# Fitting a minibinder to the helices of sigma-24

A protein surface that mixes oily and charged side chains poses an awkward problem: a binder has to cover the nonpolar parts without stripping water from charges it cannot pair. The mostly helical site considered here, on RNA polymerase subunit sigma-24 from Planctomycetia, is such a mixture.

The target sequence: MGVFVGLMTDQELLAKIRDGDSAAVAELYERYAPMVARYLSARMRRDVHACEDVLSETFLGAIKALNSGATPRNLAGWLTLISRNKLVDWQRIRQRRGESSISLETEARHASSELVADVLDALPDTERVVLEWKYLDRCTVGEIAARLGRTEKAVEGLLYRARNAFRTHYETVSDC

The starting design, a 64-residue minibinder: SNEEYNRLFERLEEIDESGAPYEEVARKGAEVRREIEASDLSEEDRSRLYHQLMIVLIMADASQ

Co-folded model of the target and the binder:
């Protein structure tokens, strides 16, 4: 029941990949492909075929970069950044074919805002909600405390943890 | 319009890149928020700008 798949740290995993360990490559894919696929699917209007192609290109690019000396500190963020670069290439193809009605700059900025939404969705529900209330709805700590039936001190602690969790996930996704 | 959307987004990027203390980021963010609310942008584009504003505020608050 409590099987801990992937007990290796991300850094141990990367070291094995650099050593040519094909099982480590499979583990990287299993660990991160669901997250990358969700990111791509939301942005590619659920074009499953194109999403699978960009996903494959993402992991191929990642392996090449690791073998060329890349040392990402934050693997999920780095993989998402690579996928974003591949997505831009796909958007350029669509634009040249006349399949997109908006500019590449606008599409890239849409991708940036969708990344924020994806990071929020990765948080526990309570943490996501208090961040949305505080920063999106501009609720005061007192208003949040009233909504949760908690003290303001408890809400400040929750916000502190939620901000740090958000930052960790976001930097994970963005530090490539 | 796309031009107005991209202009407001760029202002948020500039605030993010400034490295300013949270209080300055929040003050400038409030100015951009008022412009978003006064704009004729679609609800979808406003939502995108609000998410960008949200990350700018969270990251500044988390760093300070």
């Amino acid at each position: 029941m409590g099987v801990f798949v992937g007990l290796m740290t991300d850094q141990e995993l990367l070291a094995k990949i650099r050593d040519g360990d094909s099982a480590a490559v499979a583990e990287l894919y299993e660990r991160y492909a669901p997250m990358v696929a969700r990111y791509l699917s939301a942005r590619m209007r659920r074009d499953v075929h194109a999403c699978e192609d960009v996903l494959s290109e993402t992991f191929l690019g990642a392996i090449k970069a690791l073998n060329s000396g890349a040392t990402p500190r934050n693997l999920a963020g780095w993989l998402t950044l690579i996928s974003r670069n591949k997505l831009v290439d796909w958007q350029r193809i669509r634009q040249r074919r006349g399949e997109s009605s908006i500019s590449l700059e606008t599409e890239a900025r849409h991708a940036s805002s969708e990344l924020v939404a994806d990071v929020l969705d990765a948080l526990p529900d309570t943490e996501r909600v208090v961040l949305e209330w505080k920063y999106l709805d501009r609720c005061t700590v007192g208003e949040i405390a009233a909504r949760l039936g908690r003290t303001e001190k408890a809400v400040e602690g929750l916000l502190y943890r939620a901000r740090n969790a958000f930052r960790t996930h976001y930097e994970t996704v963005s530090d490539c | 319009s796309n031009e107005e959307y991209n202009r407001l987004f760029e202002r948020l990027e500039e605030i993010d890149e400034s490295g300013a203390p949270y209080e300055e980021v929040a003050r400038k963010g409030a100015e951009v928020r008022r412009e978003i609310e006064a704009s004729d942008l679609s609800e979808e584009d406003r939502s995108r700008l609000y998410h960008q504003l949200m990350i700018v505020l969270i990251m500044a608050d988390a760093s300070q």

Each variant was made from the best design so far, the baseline, and compared with it. All structures and binding effects were computed, and none has been tested experimentally.

## The middle of helix 3

M54E changed a methionine in the binder's third helix that lay against the target's Leu120, Leu131, Glu132 and Tyr135. Once it was introduced, the design became a far weaker binder in the prediction. No reliable bound arrangement emerged, probably because a carboxylate was costly to bury among leucines and beside another glutamate.

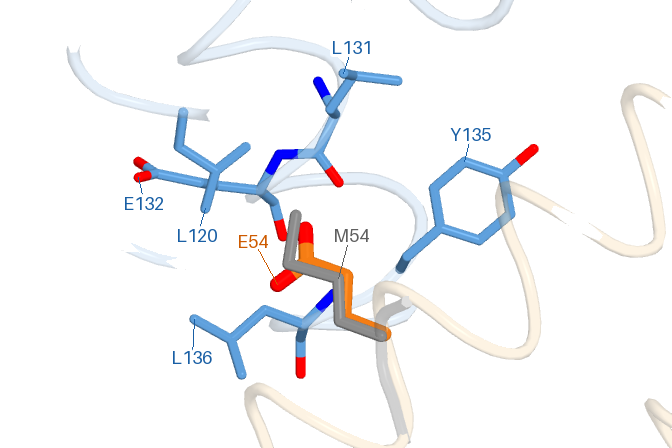
M54E laid onto the earlier design's pose near target Leu120, Leu131, Glu132 and Tyr135, with the old side chain gray, the new one orange and target residues blue. These views use one predicted model apiece and draw its polar contacts as dashes; only those that persist from model to model count as bonds in the text.

## Helix 2 and the target's Arg138 loop

R33A shortened a binder arginine that hydrogen-bonded to the backbone of target Leu136 and rested against the like-charged Arg138. Applied to the baseline, it was predicted to be about neutral for binding. Alanine made no lasting contact, so losing the hydrogen bond may have been offset by losing the repulsion. Arg33 stayed.

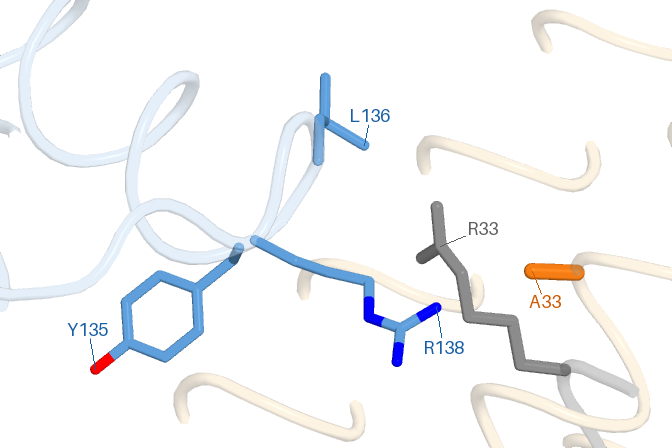
R33A with target Tyr135, Leu136 and Arg138.

Next door, R34D reversed the charge of a binder residue with no consistent target contact. This variant came out as affinity-enhancing in the model and became the baseline. Asp34 only grazed target Arg138, while binder Arg33 settled against Leu136; binder Gln52 lost its hydrogen bond to Ser112, and Met54 its contact with Tyr135. A better charge match near Arg138 was a plausible cause, although no salt bridge appeared.

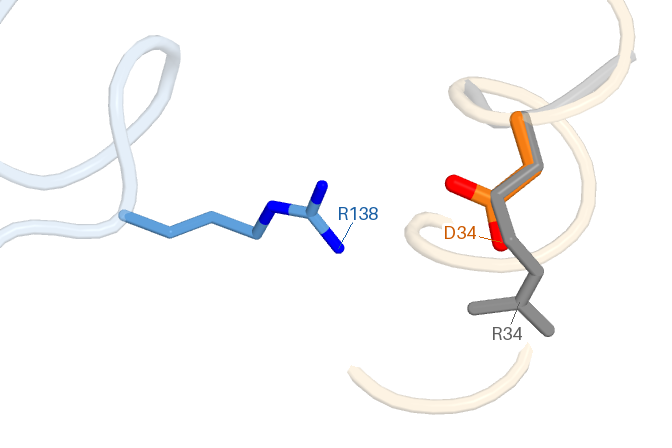
R34D near target Arg138, with the old binder laid onto the new pose.

## The polar flanks of helix 3

D61L replaced a binder aspartate that sat against target Tyr135 and Arg163, hydrogen-bonding to the first and forming a salt bridge with the second. Predicted engagement of the target waned sharply, and the model found no convincing pose. Leucine is similar in size but can make neither bond, which suggested that this spot needed polar chemistry.

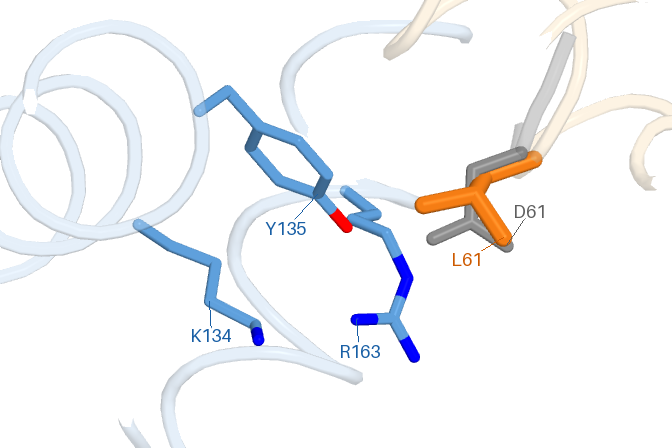
D61L with target Lys134, Tyr135 and Arg163.

Earlier in the helix, binder Arg48 leaned on target His110 and Ser113, with a backbone hydrogen bond to the latter. When R48Y was evaluated, it was expected to bind more weakly than the baseline. Tyrosine touched Arg109, His110 and Ser113, but the pose shifted. Despite new contacts from binder His51 and Met59, binder Asn6 lost its hydrogen bonds to Thr106 and Arg109, and Phe9 came off Arg109. The stiff ring seemed to fit at the expense of helix 1.

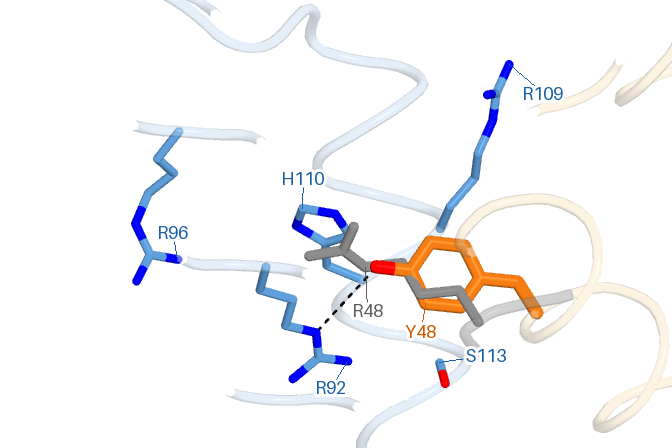
R48Y with target Arg109, His110 and Ser113.

## Helix 2, helix 3 and the loop between them

E37D trimmed a helix 2 glutamate that only brushed target Arg45. Honestly, the prediction looked like a wash. Aspartate skimmed Arg45 and Arg138, keeping the same charge in a marginal position, and the change was not retained.

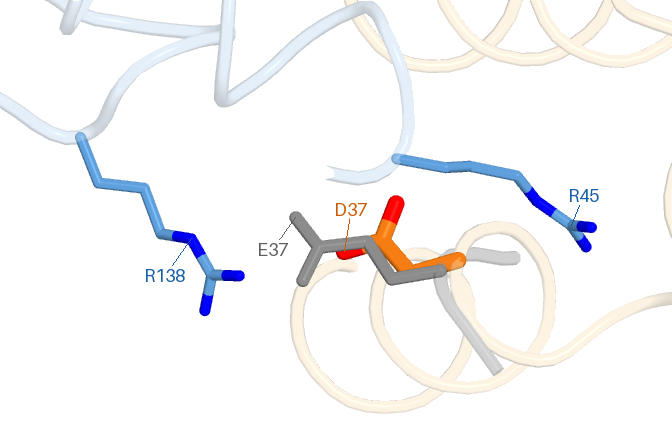
E37D with target Arg45 and Arg138.

Binder Ile58, in helix 3, nestled among target Leu131, Tyr135, Arg163 and Phe166. With I58A introduced, the design became a much weaker binder by the model's estimate. Alanine still touched Tyr135 and Arg163 but no longer reached Leu131 or Phe166. Binder His51 also lost Val116, and Ile55 lost Tyr170. The likely cost was a hollow in the nonpolar core, which new outlying contacts with target Glu105 and Gln95 did not make up for.

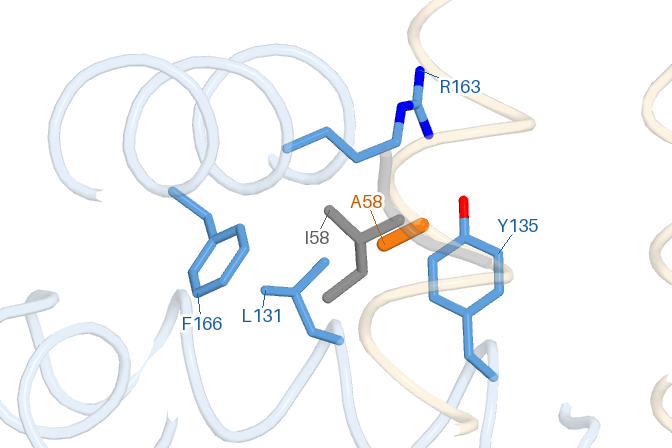
I58A with target Leu131, Tyr135, Arg163 and Phe166.

E43Y put a ring near the start of helix 3, where the binder's glutamate lay against target Trp90. The variant was computed to be affinity-preserving and was set aside. Tyrosine touched Met44 as well as Trp90, but extra contact this far from the core apparently counted for little.

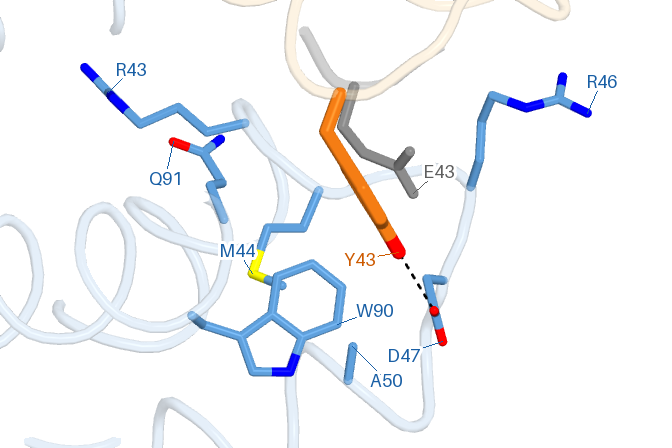
E43Y with target Met44, Trp90 and their neighbors.

L41I altered a binder loop residue that had no regular partner on the target. Modeled engagement persisted essentially unchanged. Isoleucine just reached target Arg46, and binder Asp45 gained a hydrogen bond to His110, but neither translated into an advantage. Leu41 remained.

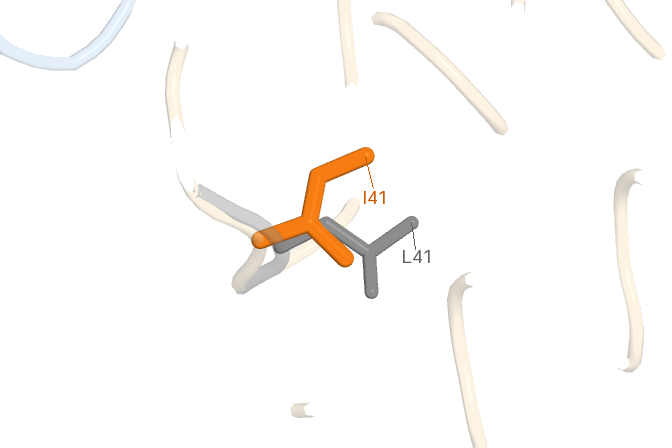
L41I, with no target residue close enough to be drawn.

## Around the target's Val116, Arg109 and Trp90

H51L changed a helix 3 histidine that rested on target Val116 and Ala117. On evaluation, this binder was predicted to bind more strongly than the baseline, and it took over that role. Leucine kept those neighbors and added Ser113. Elsewhere, binder Met59 gained Phe166, Glu43 gained Met44 and Glu44 gained Gln95, while Arg33 and Tyr50 stopped leaning on Leu136. Valine and alanine side chains offer a polar ring nothing to hydrogen-bond with, so a hydrocarbon probably suited them better.

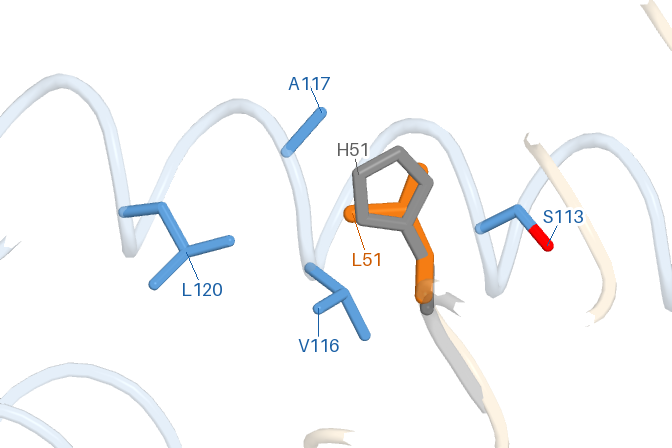
H51L with target Ser113, Val116, Ala117 and Leu120.

In helix 1, F9D swapped a binder phenylalanine lying against target Arg109 for an acid. Frankly, the modeled mutant looked like a big step backward. Asp9 made no stable contact despite its complementary charge. Binder Asn2 and Asp45 picked up Arg109, but Tyr5 lost Thr106 and His110, and Asn6 lost its hydrogen bond to Thr106. The ring had probably given the arginine a broad surface to lie on and helped seat the helix.

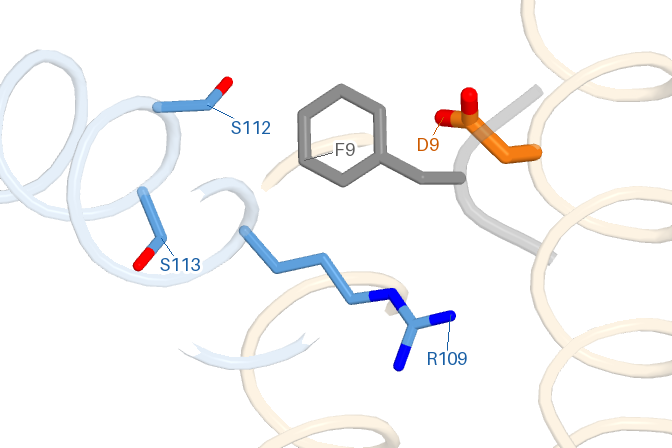
F9D with target Arg109, Ser112 and Ser113.

E43Q removed the charge from binder Glu43, which by then touched target Met44 and Trp90. Once it was made, the design was neither a tighter nor a weaker binder in the calculation. Glutamine held no steady contact, and binder Glu44 let go of Gln95. Together with the tyrosine result, this suggested that position 43 contributed little, and it stayed glutamate.

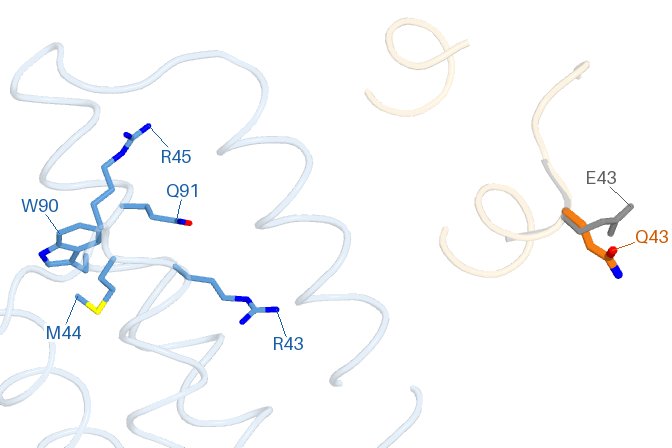
E43Q with target Met44, Trp90 and their neighbors.

## Helix 3 from the target's serines to its aromatic rings

I55R placed a charged side chain where the binder's isoleucine met target Val116, Phe166 and Tyr170. Applied to the baseline, it was predicted to favor binding, and it was carried forward. Arginine kept the same partners. Binder Glu10 replaced Glu13 in a salt bridge with target Arg109, Tyr50 returned to Leu136, and Glu43 left Met44. The local contacts did not explain the gain, though a long, flexible chain may have lain across the rings more comfortably than a branched one.

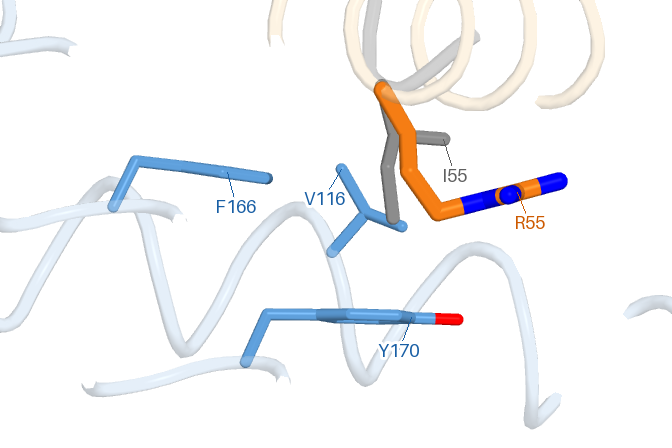
I55R with target Val116, Phe166 and Tyr170.

L51M revisited the binder leucine that covered target Ser113, Val116 and Ala117. The model classed this variant as affinity-preserving. Methionine gave up Ser113 but held Val116 and Ala117, consistent with nonpolar cover of that pair being what mattered. Leucine was kept.

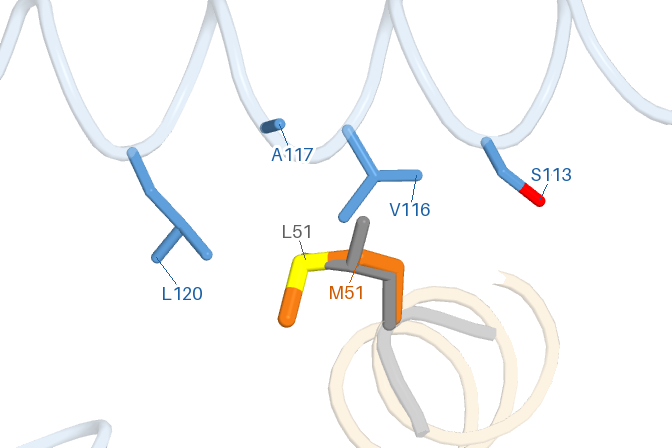
L51M with target Ser113, Val116, Ala117 and Leu120.

R55M took the charge off the binder side chain spanning target Val116, Phe166 and Tyr170. Predicted engagement held roughly steady. Methionine touched the same residues, while the salt bridge to Arg109 passed back to binder Glu13 and Gln52 lost its hydrogen bond to the Ser112 backbone. Arg55 stayed, but its advantage over isoleucine now seemed more a matter of length and flexibility than of charge.

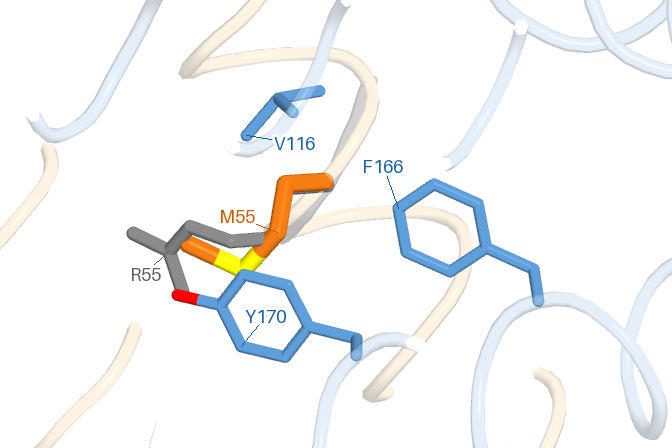
R55M with target Val116, Phe166 and Tyr170.

Q52Y replaced a binder glutamine that hydrogen-bonded to target Ser112 and Ser113. When evaluated, it was expected to bind about as strongly as the baseline and was not adopted. Tyrosine simply rested on Ser112. Binder Arg55 gained a hydrogen bond to Tyr170 and Arg33 one to the Tyr135 backbone, while Leu51 lost Ser113 and Glu13 again replaced Glu10 at Arg109. The serine hydrogen bonds appeared to be replaceable.

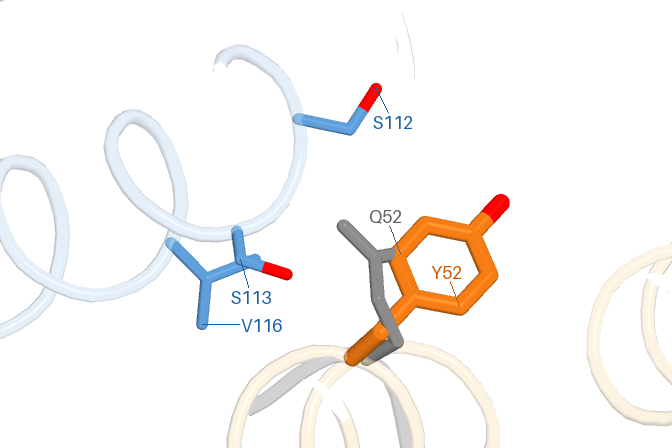
Q52Y with target Ser112, Ser113 and Val116.

## The whole interface

The best design carried R34D/H51L/I55R. It was predicted to bind far better than the starting design, with a confidently modeled interface.

Its sequence: SNEEYNRLFERLEEIDESGAPYEEVARKGAEVRDEIEASDLSEEDRSRLYLQLMRVLIMADASQ

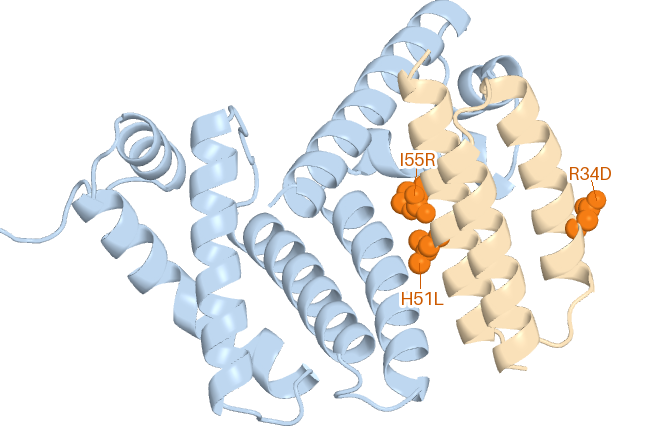
The final complex, with the target pale blue, the binder pale orange and the side chains that differ from the start as orange spheres.

## What this target wants

The predictions favored an interface carried by binder helix 3, with substantial nonpolar side chains at its center: Met54 against target Leu120 and Leu131, Ile58 reaching Leu131 and Phe166, and leucine or methionine at 51 over Val116 and Ala117. Position 55 did best with a long, flexible chain, arginine or methionine, across Phe166 and Tyr170.

Around that core, they favored binder Asp61 paired with target Tyr135 and Arg163, Arg48 beside His110 and Ser113, and the Phe9 ring against Arg109. Aspartate was preferred to arginine at 34, near target Arg138. Binder positions 33, 37, 41, 43 and 52 tolerated the changes tried without a clear gain.

The changes to avoid, according to the models, were burying an acid at 54, hollowing out 58, making 61 nonpolar, putting tyrosine at 48, and trading the ring at 9 for a short acid, even with an arginine next to it.